# Changing a minibinder against a MarR family regulator

The target, a MarR family winged helix-turn-helix transcriptional regulator from Demequina: METERRTALEQLLAQSHRVTRIAAAATGSATPSSHRSVLALLARDGDHRVGEIAAELRLTQPGATQVVTALAEEGLVERCADPDDGRATRVSITPAGRTSVDHWRRDLSDALSPMLGELDDDDWAAIARTAALLASIDRSPR

The starting binder, 87 residues long: SQLKSLRFVLEKLSDKAKKMSDQEIREFVQQYFPGAEFPDFDEFLDLMVETVREVAANFGDPEAAVEEGLNYLIYVLKLEFGIDVSQ

Predicted structure:
């Protein structure tokens, strides 16, 4: 792999992460990033046990339990018994939780837009093309 | 070390942050991190405020919350700032 291509991928990863974090701060939302990540995971991939949430998001088990408890108190997720193992608890997103995820994406883009300055049509096409490329990436089995 | 200073700040502020403004948090952090060591010190301070508030919001197990916050800082500092503070 060429050094220029490696650098481009490193910059894409670093700047995408940075821009998302800056946009999130600019929304003025006090919601922690861990809470947003749990909601996004459940909306994308369905129900999870708390231990699976912890593993996927690299949280401790107590940390994941704490986030889930807070989200449940807000009505954004709910706990239910696992039908395959009555001792296990599954966490699922509620309709209010799905609404929160959908609004968050719009909130992020609305917060970021004024920070971009004046972009021309080629710039917007590059953003759209990059987003499409990223969206096409499949997770490979390990 | 920078890692010890990061941990100290997170530990010290974990139960106080809810009663502090962002500016008060930034000023506390500045006591432990001179600005000349960071490519964009204002962005570093913003990251610290964000992380302190994240740690304070997840308060069931304070030691676990601090470790999660520290791991996040190590990750972001390396990814976005190009700074490796891990030991």
């Amino acid at each position: 792999m060429e050094t220029e291509r490696r650098t481009a991928l490193e910059q894409l990863l670093a700047q995408s992460h940075r821009v998302t974090r800056i946009a999130a701060a600019a929304t003025g939302s006090a919601t922690p990033s861990s809470h947003r990540s749990v909601l996004a995971l459940l909306a994308r991939d369905g129900d999870h046990r708390v231990g699976e949430i912890a593993a996927e998001l690299r949280l401790t088990q107590p940390g994941a339990t704490q986030v889930v408890t807070a989200l449940a108190e807000e009505g954004l997720v709910e706990r239910c018994a696992d039908p395959d193992d009555g001792r296990a608890t599954r966490v699922s997103i509620t309709p209010a939780g799905r609404t929160s995820v959908d609004h968050w994406r719009r909130d992020l883009s609305d917060a970021l837009s004024p920070m971009l300055g004046e972009l021309d049509d080629d710039d917007w096409a590059a953003i759209a093309r990059t987003a499409a490329l990223l969206a096409s990436i499949d997770r490979s089995p390990r | 070390s920078q890692l010890k200073s990061l941990r100290f700040v997170l530990e010290k502020l974990s139960d106080k942050a809810k009663k502090m403004s962002d500016q008060e948090i930034r000023e506390f952090v500045q006591q432990y991190f001179p600005g000349a060591e960071f490519p964009d010190f204002d962005e570093f301070l913003d990251l610290m405020v964000e992380t302190v508030r994240e740690v304070a919001a997840n308060f069931g197990d304070p030691e676990a919350a601090v470790e999660e916050g520290l791991n996040y800082l190590i990750y972001v500092l390396k990814l976005e700032f190009g700074i490796d503070v891990s030991q």

The binder's third and fourth helices, and the loop between them, face two regions of the target. One is a basic helical stretch bearing His17, Arg18 and Arg21. The other includes Pro32, Ser33, Leu59, Thr60 and Gln66. All structures and outcomes here are computed predictions, and none has been measured in the laboratory. Each candidate is built from the current lead, initially the starting binder, and compared with it.

## Tyr72Glu and Val76Thr

Binder Tyr72 and Val76, on helix 4, only graze target His17 and Arg21. What does making both more polar do?

The candidate comes out ahead in the prediction and becomes the current lead. Glu72 forms a salt bridge with target Arg58, and Thr76 rests against His17. Both plausibly suit this polar, basic surface, though neither is tested alone.

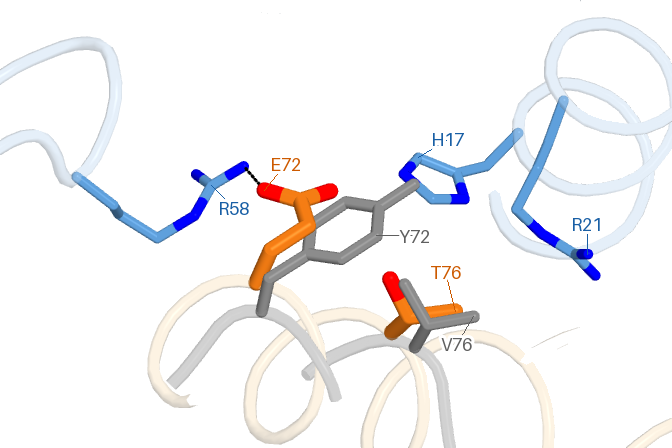
Tyr72Glu and Val76Thr near target His17, Arg21 and Arg58, with old side chains gray, new ones orange and target residues blue. Each close-up shows one of several predicted models, with close polar atoms joined by dashes; the text follows the consensus of the predictions, so the two can differ.

## Tyr75Glu and Leu79Val

Binder Tyr75 now lies against target Arg58, and Leu79 nestles among target Leu13, Ala14 and His17. How do an acid and a shorter hydrophobic residue fare here?

Predicted affinity is much lower, and the binder cannot be placed reliably. Valine may fall short of leucine's patch, while glutamate gives up a broad aromatic surface.

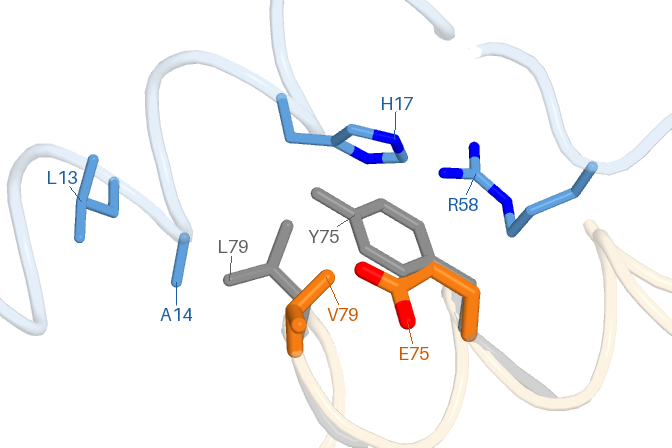
Leu79Val and Tyr75Glu laid onto the earlier pose, beside target Leu13, Ala14, His17 and Arg58.

## Glu43Tyr and Gly60Leu

Binder Glu43, on helix 3, makes a salt bridge with target Arg18, while Gly60 in the loop skims target Gln66. What follows from enlarging both?

This is expected to be a far weaker binder. Tyr43 leans on Arg18 and hydrogen-bonds to target Arg21, but Leu60 gains nothing. Losing the charge pair, or glycine's flexibility, may be the cost.

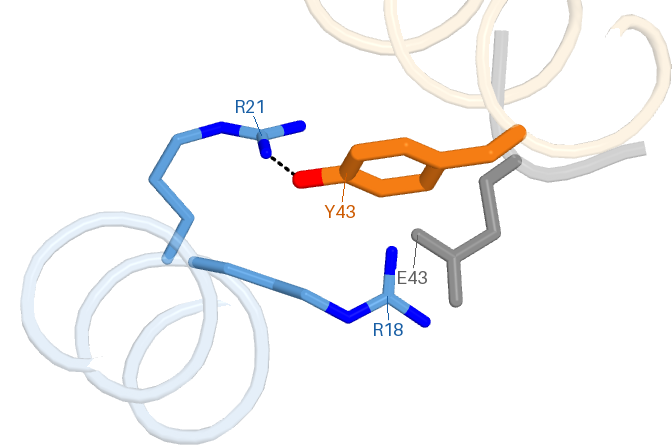
Glu43Tyr with target Arg18 and Arg21.

## Phe59Met and Glu68Lys

Binder Phe59 brushes target Gln66. Binder Glu68 sits against target Leu59 and Thr60, hydrogen-bonding to the threonine and its backbone. How does a charge reversal paired with methionine turn out?

It falls far behind in the prediction, with no dependable binding arrangement. Lysine cannot accept hydrogen bonds and brings positive charge near target Arg58, a likely problem, although Met59 may contribute.

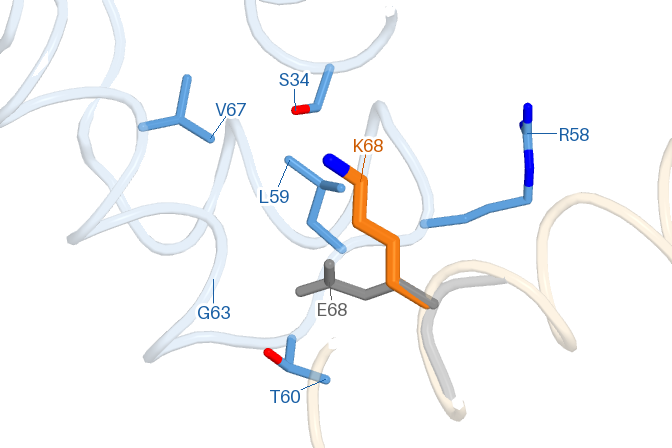
Glu68Lys laid onto the earlier pose, among target Ser34, Arg58, Leu59, Thr60, Gly63 and Val67.

## Asp61Glu, Glu72Leu, Tyr75Thr and Leu79Arg

Binder Asp61 hardly reaches target Gln66. Binder Glu72 and Tyr75 engage target Arg58, and Leu79 covers target Leu13, Ala14 and His17. What is the combined effect?

The changes are expected to hurt greatly, and the complex becomes uncertain. Arginine seems ill suited to a partly hydrophobic patch on a basic helix, but any of the four could share responsibility.

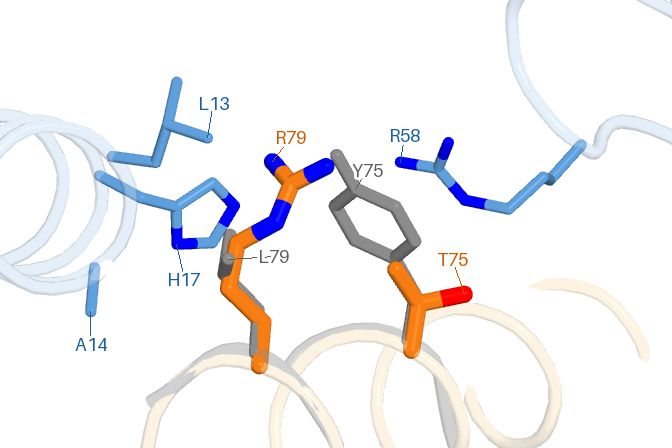
Leu79Arg and Tyr75Thr laid onto the earlier pose, near target Leu13, Ala14, His17 and Arg58.

## Gly60Trp and Glu72Gln

Binder Gly60 lies at the fringe of target Gln66, and binder Glu72 pairs with target Arg58. What happens with a large ring at one and an amide at the other?

Predicted affinity is lower. Trp60 meets target Gly63 and Gln66, but Gln72 holds no lasting contact, the binder shifts, and its Glu68 leaves target Leu59. Accommodating the ring may displace existing contacts.

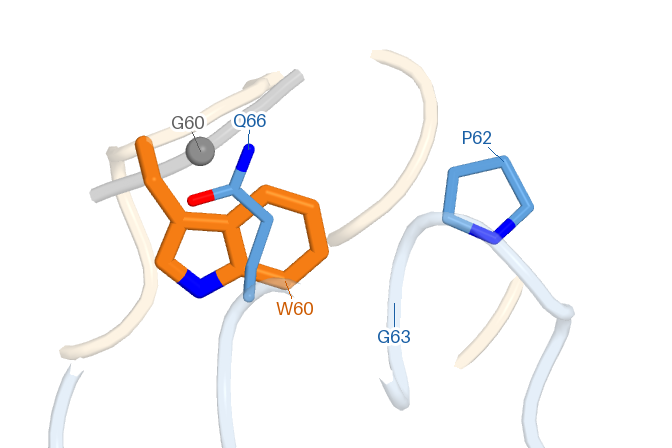
Gly60Trp beside target Pro62, Gly63 and Gln66.

## Glu43Asp and Glu80Gln

Binder Glu43 pairs with target Arg18. Binder Glu80 lies against target His17 and Arg18, hydrogen-bonds to His17 and the Arg18 backbone, and forms a salt bridge with Arg21. How much do two conservative changes matter?

A much weaker binder is expected, and no trustworthy pose emerges. Aspartate shortens the reach and glutamine removes a charge, so both links to the basic helix may suffer.

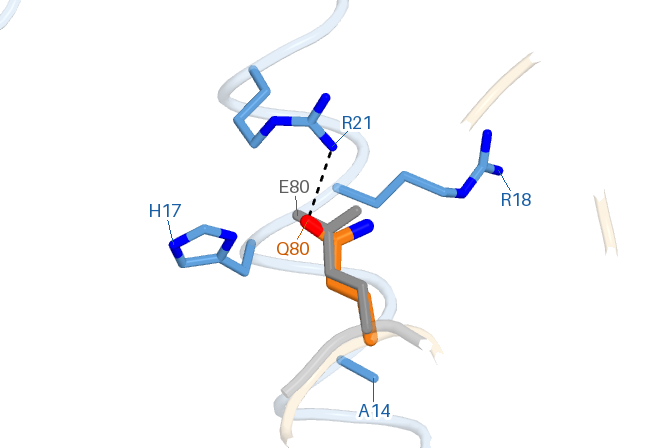
Glu80Gln among target Ala14, His17, Arg18 and Arg21.

## Phe59Ser, Ala64Tyr, Glu68Asn and Thr76Tyr

Binder Phe59 and Ala64 lightly touch target Gln66 and Thr60, respectively. Binder Glu68 holds target Leu59 and Thr60, and Thr76 meets target His17. Where does this candidate land?

It lands far behind in the prediction. Tyr64 reaches target Pro62, and Asn68 keeps Leu59 and the Thr60 backbone bond. However, Ser59 loses contact, Tyr76 only grazes His17, and the binder's Glu72 salt bridge and Glu80 bond to His17 disappear. Tyrosine at 76 may crowd its neighbours.

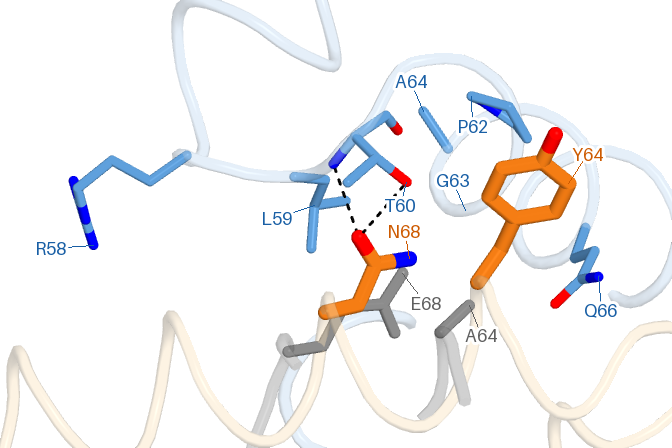
Glu68Asn and Ala64Tyr near target Arg58, Leu59, Thr60, Pro62, Gly63 and Gln66.

## Glu54Gln, Glu67Asn, Tyr75Ile and Leu79Ile

Binder Glu54 hydrogen-bonds to target Ser33, and Glu67 touches target Thr60. Binder Tyr75 covers target Arg58, and Leu79 meets target Leu13, Ala14 and His17. What do two amides and two isoleucines bring?

Predicted affinity drops sharply. Gln54 and Ile75 make only glancing contacts, Asn67 makes none that persist, and Ile79 misses Leu13. Binder Glu72 gains a bond to Ser33, but Glu68 loses its bonds to Thr60. The interface appears to loosen at several points.

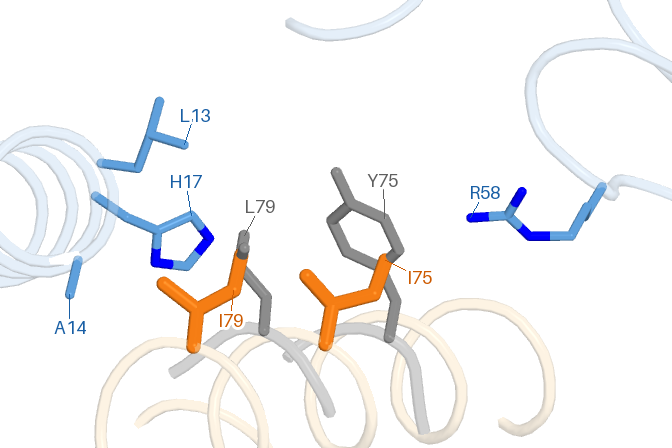
Leu79Ile and Tyr75Ile with target Leu13, Ala14, His17 and Arg58.

## Ser5Thr, Glu54Asp, Glu68Asn and Ile74Glu

Binder Ser5 and Ile74 make no regular contact with the target. Binder Glu54 bonds to target Ser33, and Glu68 to target Thr60. What comes of this set, which shortens both glutamates?

It is expected to be a stronger binder and becomes the current lead. Asp54 keeps the Ser33 bonds and adds target Pro32, Asn68 retains Leu59 and the Thr60 backbone bond, and Thr5 and Glu74 stay out of contact. Elsewhere, binder Asn71 bonds to the target's Arg58 backbone, the Phe59 backbone bonds to target Gln66, and Ala64 meets target Pro62. Shorter side chains may allow closer seating. Asn68 also appeared in a losing candidate, so the accompanying changes matter.

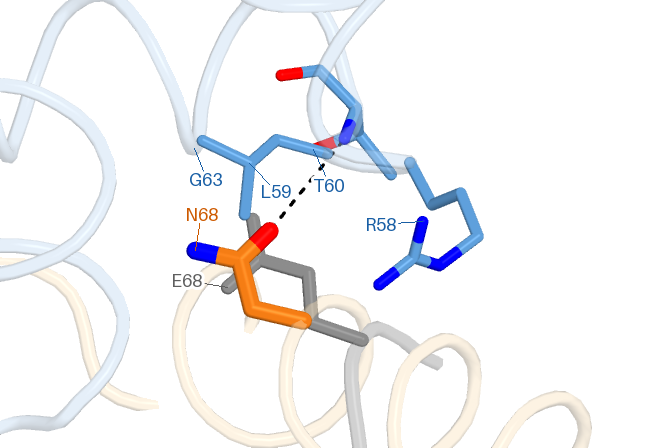
Glu68Asn beside target Arg58, Leu59, Thr60 and Gly63.

## Glu43Met and Leu79Met

Binder Glu43 pairs with target Arg18, and Leu79 fits against target Leu13, Ala14 and His17. How does methionine serve at both?

The pair is expected to hurt badly. Met79 touches the same residues, and Met43 lies along Arg18 without a salt bridge. The missing charge is a likely cause, though methionine may also fit less snugly than leucine.

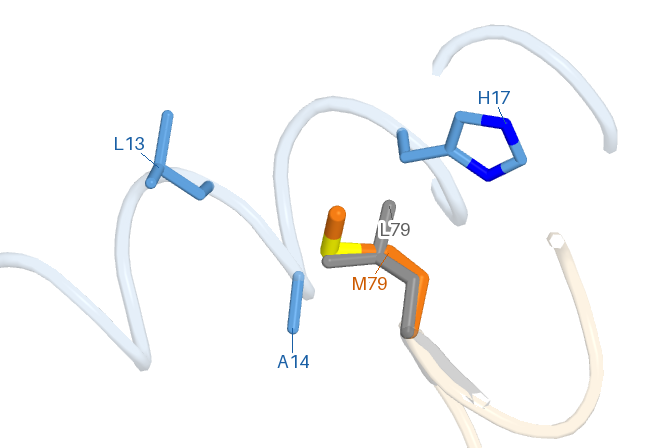
Leu79Met against target Leu13, Ala14 and His17.

## Thr76Val and Glu80Arg

Binder Thr76 touches target His17, while Glu80 engages target His17, Arg18 and Arg21. What results from restoring valine and reversing the charge?

The candidate trails far behind in the prediction, its placement unresolved. The starting binder accommodated valine, so the likelier cause is repulsion between Arg80 and the target's arginines.

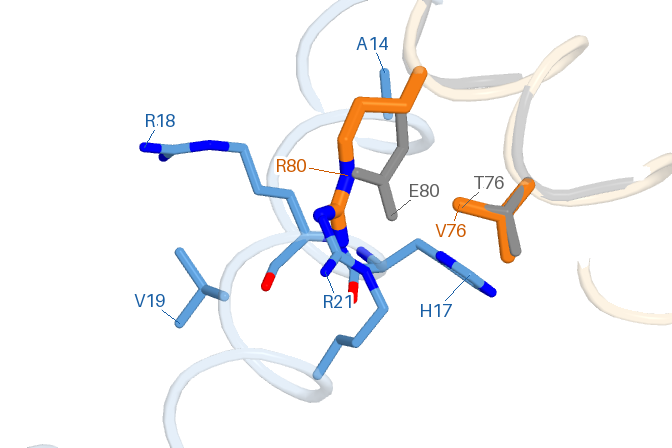
Glu80Arg and Thr76Val laid onto the earlier pose, near target Ala14, His17, Arg18, Val19 and Arg21.

## Asn58Ala and Ala64Val

Binder Asn58, at the end of helix 3, skims target Gln66, and binder Ala64 meets target Pro62. What do two small hydrophobic replacements do?

Predicted affinity is higher, making this the current lead. Ala58 contacts target Pro32, and Val64 stays against Pro62. Binder Phe59 trades its backbone hydrogen bond for a seat against target Gly63, Gln66 and Val67. Better nonpolar packing around the loop probably explains the gain.

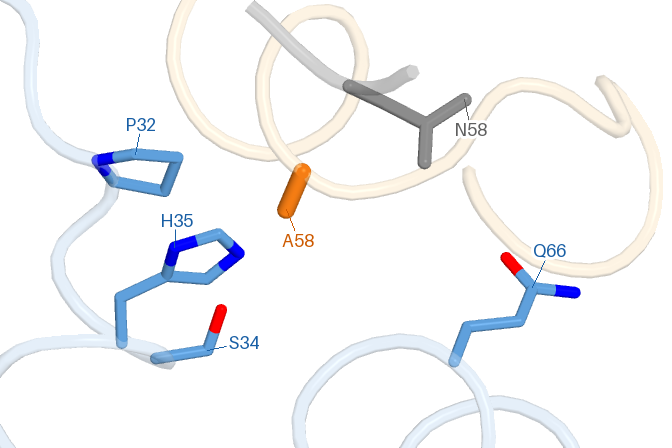
Asn58Ala near target Pro32, Ser34, His35 and Gln66.

## Asn68Ile and Leu79Tyr

Binder Asn68 lies against target Leu59 and hydrogen-bonds to Thr60, while Leu79 spans target Leu13, Ala14 and His17. How do isoleucine and tyrosine compare?

They are expected to make a much weaker binder. Ile68 touches target Leu59 and Gly63 but offers no side-chain hydrogen bonds, and Tyr79 keeps only Leu13. Contacts elsewhere reshuffle, with binder Ala58 leaving target Pro32. Lost polar bonds and an oversized ring could both matter.

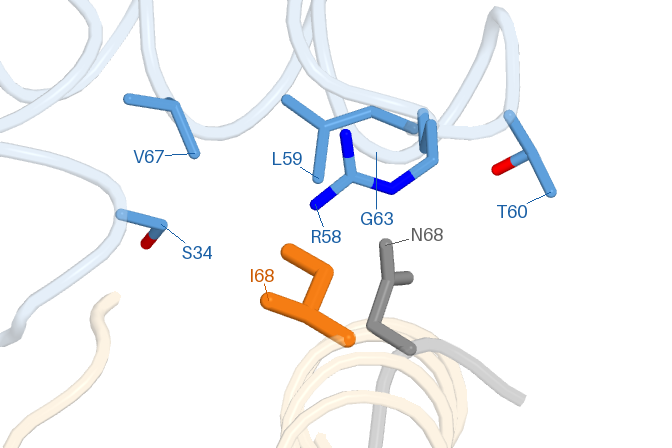
Asn68Ile among target Ser34, Arg58, Leu59, Thr60, Gly63 and Val67.

## Glu50Leu and Glu72Leu

Binder Glu50 and Glu72 form salt bridges with target Arg21 and Arg58, respectively. What happens when both become leucine?

Predicted affinity is about the same, and the current lead stays. Leu50 finds target Ala25, while Leu72 has no sustained contact. These salt bridges seem dispensable here, or the new packing offsets their loss.

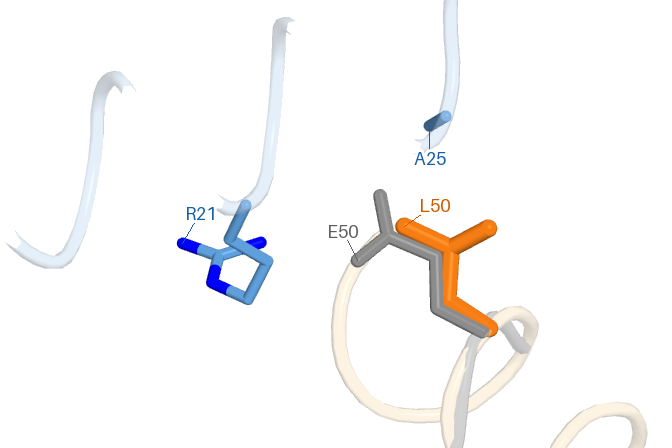
Glu50Leu with target Arg21 and Ala25.

## Phe59Tyr and Val64Thr

Binder Phe59 rests on target Gly63, Gln66 and Val67, and Val64 on target Pro62. What does a hydroxyl at each position do?

The prediction is essentially level, so neither change is kept. Tyr59 moves to target Gln66, Thr69 and Ala70, and Thr64 touches Pro62 and Gln66. Gains and losses elsewhere may cancel.

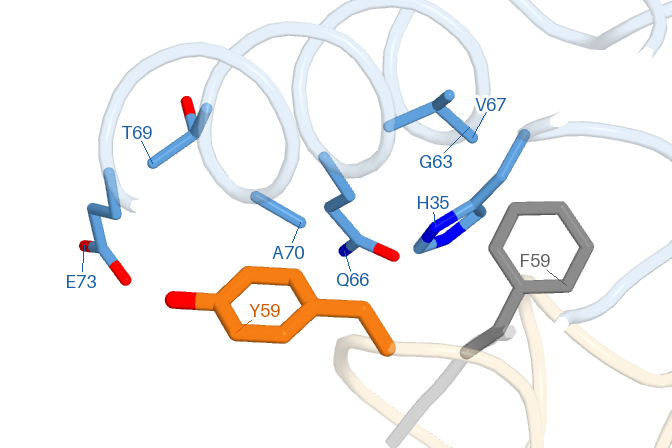
Phe59Tyr near target His35, Gly63, Gln66, Val67, Thr69, Ala70 and Glu73.

## Lys4Glu and Phe59Tyr

Binder Lys4, on helix 1, is out of regular contact, and Phe59 sits against target Gly63, Gln66 and Val67. How does tyrosine fare with this distant charge reversal?

Binding is expected to be much as before, and the current lead stands. Glu4 remains uninvolved and Tyr59 keeps phenylalanine's contacts, suggesting that either ring serves.

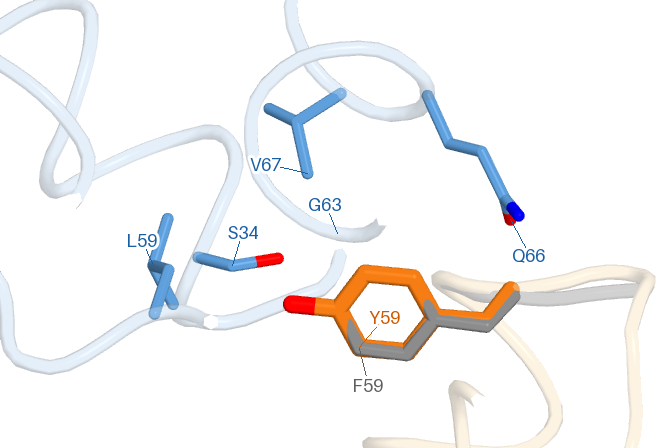
Phe59Tyr among target Ser34, Leu59, Gly63, Gln66 and Val67.

## The overall best design

The best design carries Ser5Thr, Glu54Asp, Asn58Ala, Ala64Val, Glu68Asn, Tyr72Glu, Ile74Glu and Val76Thr. It comes out far ahead of the starting binder in the prediction, with a confidently modelled interface.

Its sequence: SQLKTLRFVLEKLSDKAKKMSDQEIREFVQQYFPGAEFPDFDEFLDLMVETVRDVAAAFGDPEVAVENGLNELEYTLKLEFGIDVSQ

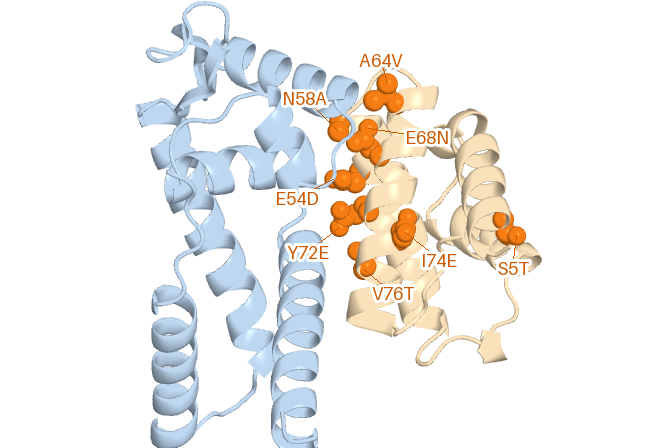
The final complex, with the target pale blue, the binder pale orange and side chains that differ from the start as orange spheres.

## What this target wants from a binder

At the target's basic helix, the predictions favor glutamate at binder positions 43 and 80, facing Arg18, His17 and Arg21, with leucine at 79 against Leu13, Ala14 and His17. They also favor keeping binder Tyr75 over target Arg58. Every candidate altering one of these fell far behind in the prediction, though always alongside other changes.

Around the target's loops, the predictions favor short hydrogen-bonding side chains: binder Asp54 for target Ser33, and Asn68 and Asn71 for target Thr60 and the Arg58 backbone. Small nonpolar residues at binder 58 and 64 suit target Pro32 and Pro62, and an aromatic ring at 59 suits the surface around target Gln66. Binder positions 50 and 72 appear more tolerant.

The predictions argue against positive charge at binder 68, 79 or 80, bulky residues at 60 or 76, and giving up the hydrogen bonds to target Thr60.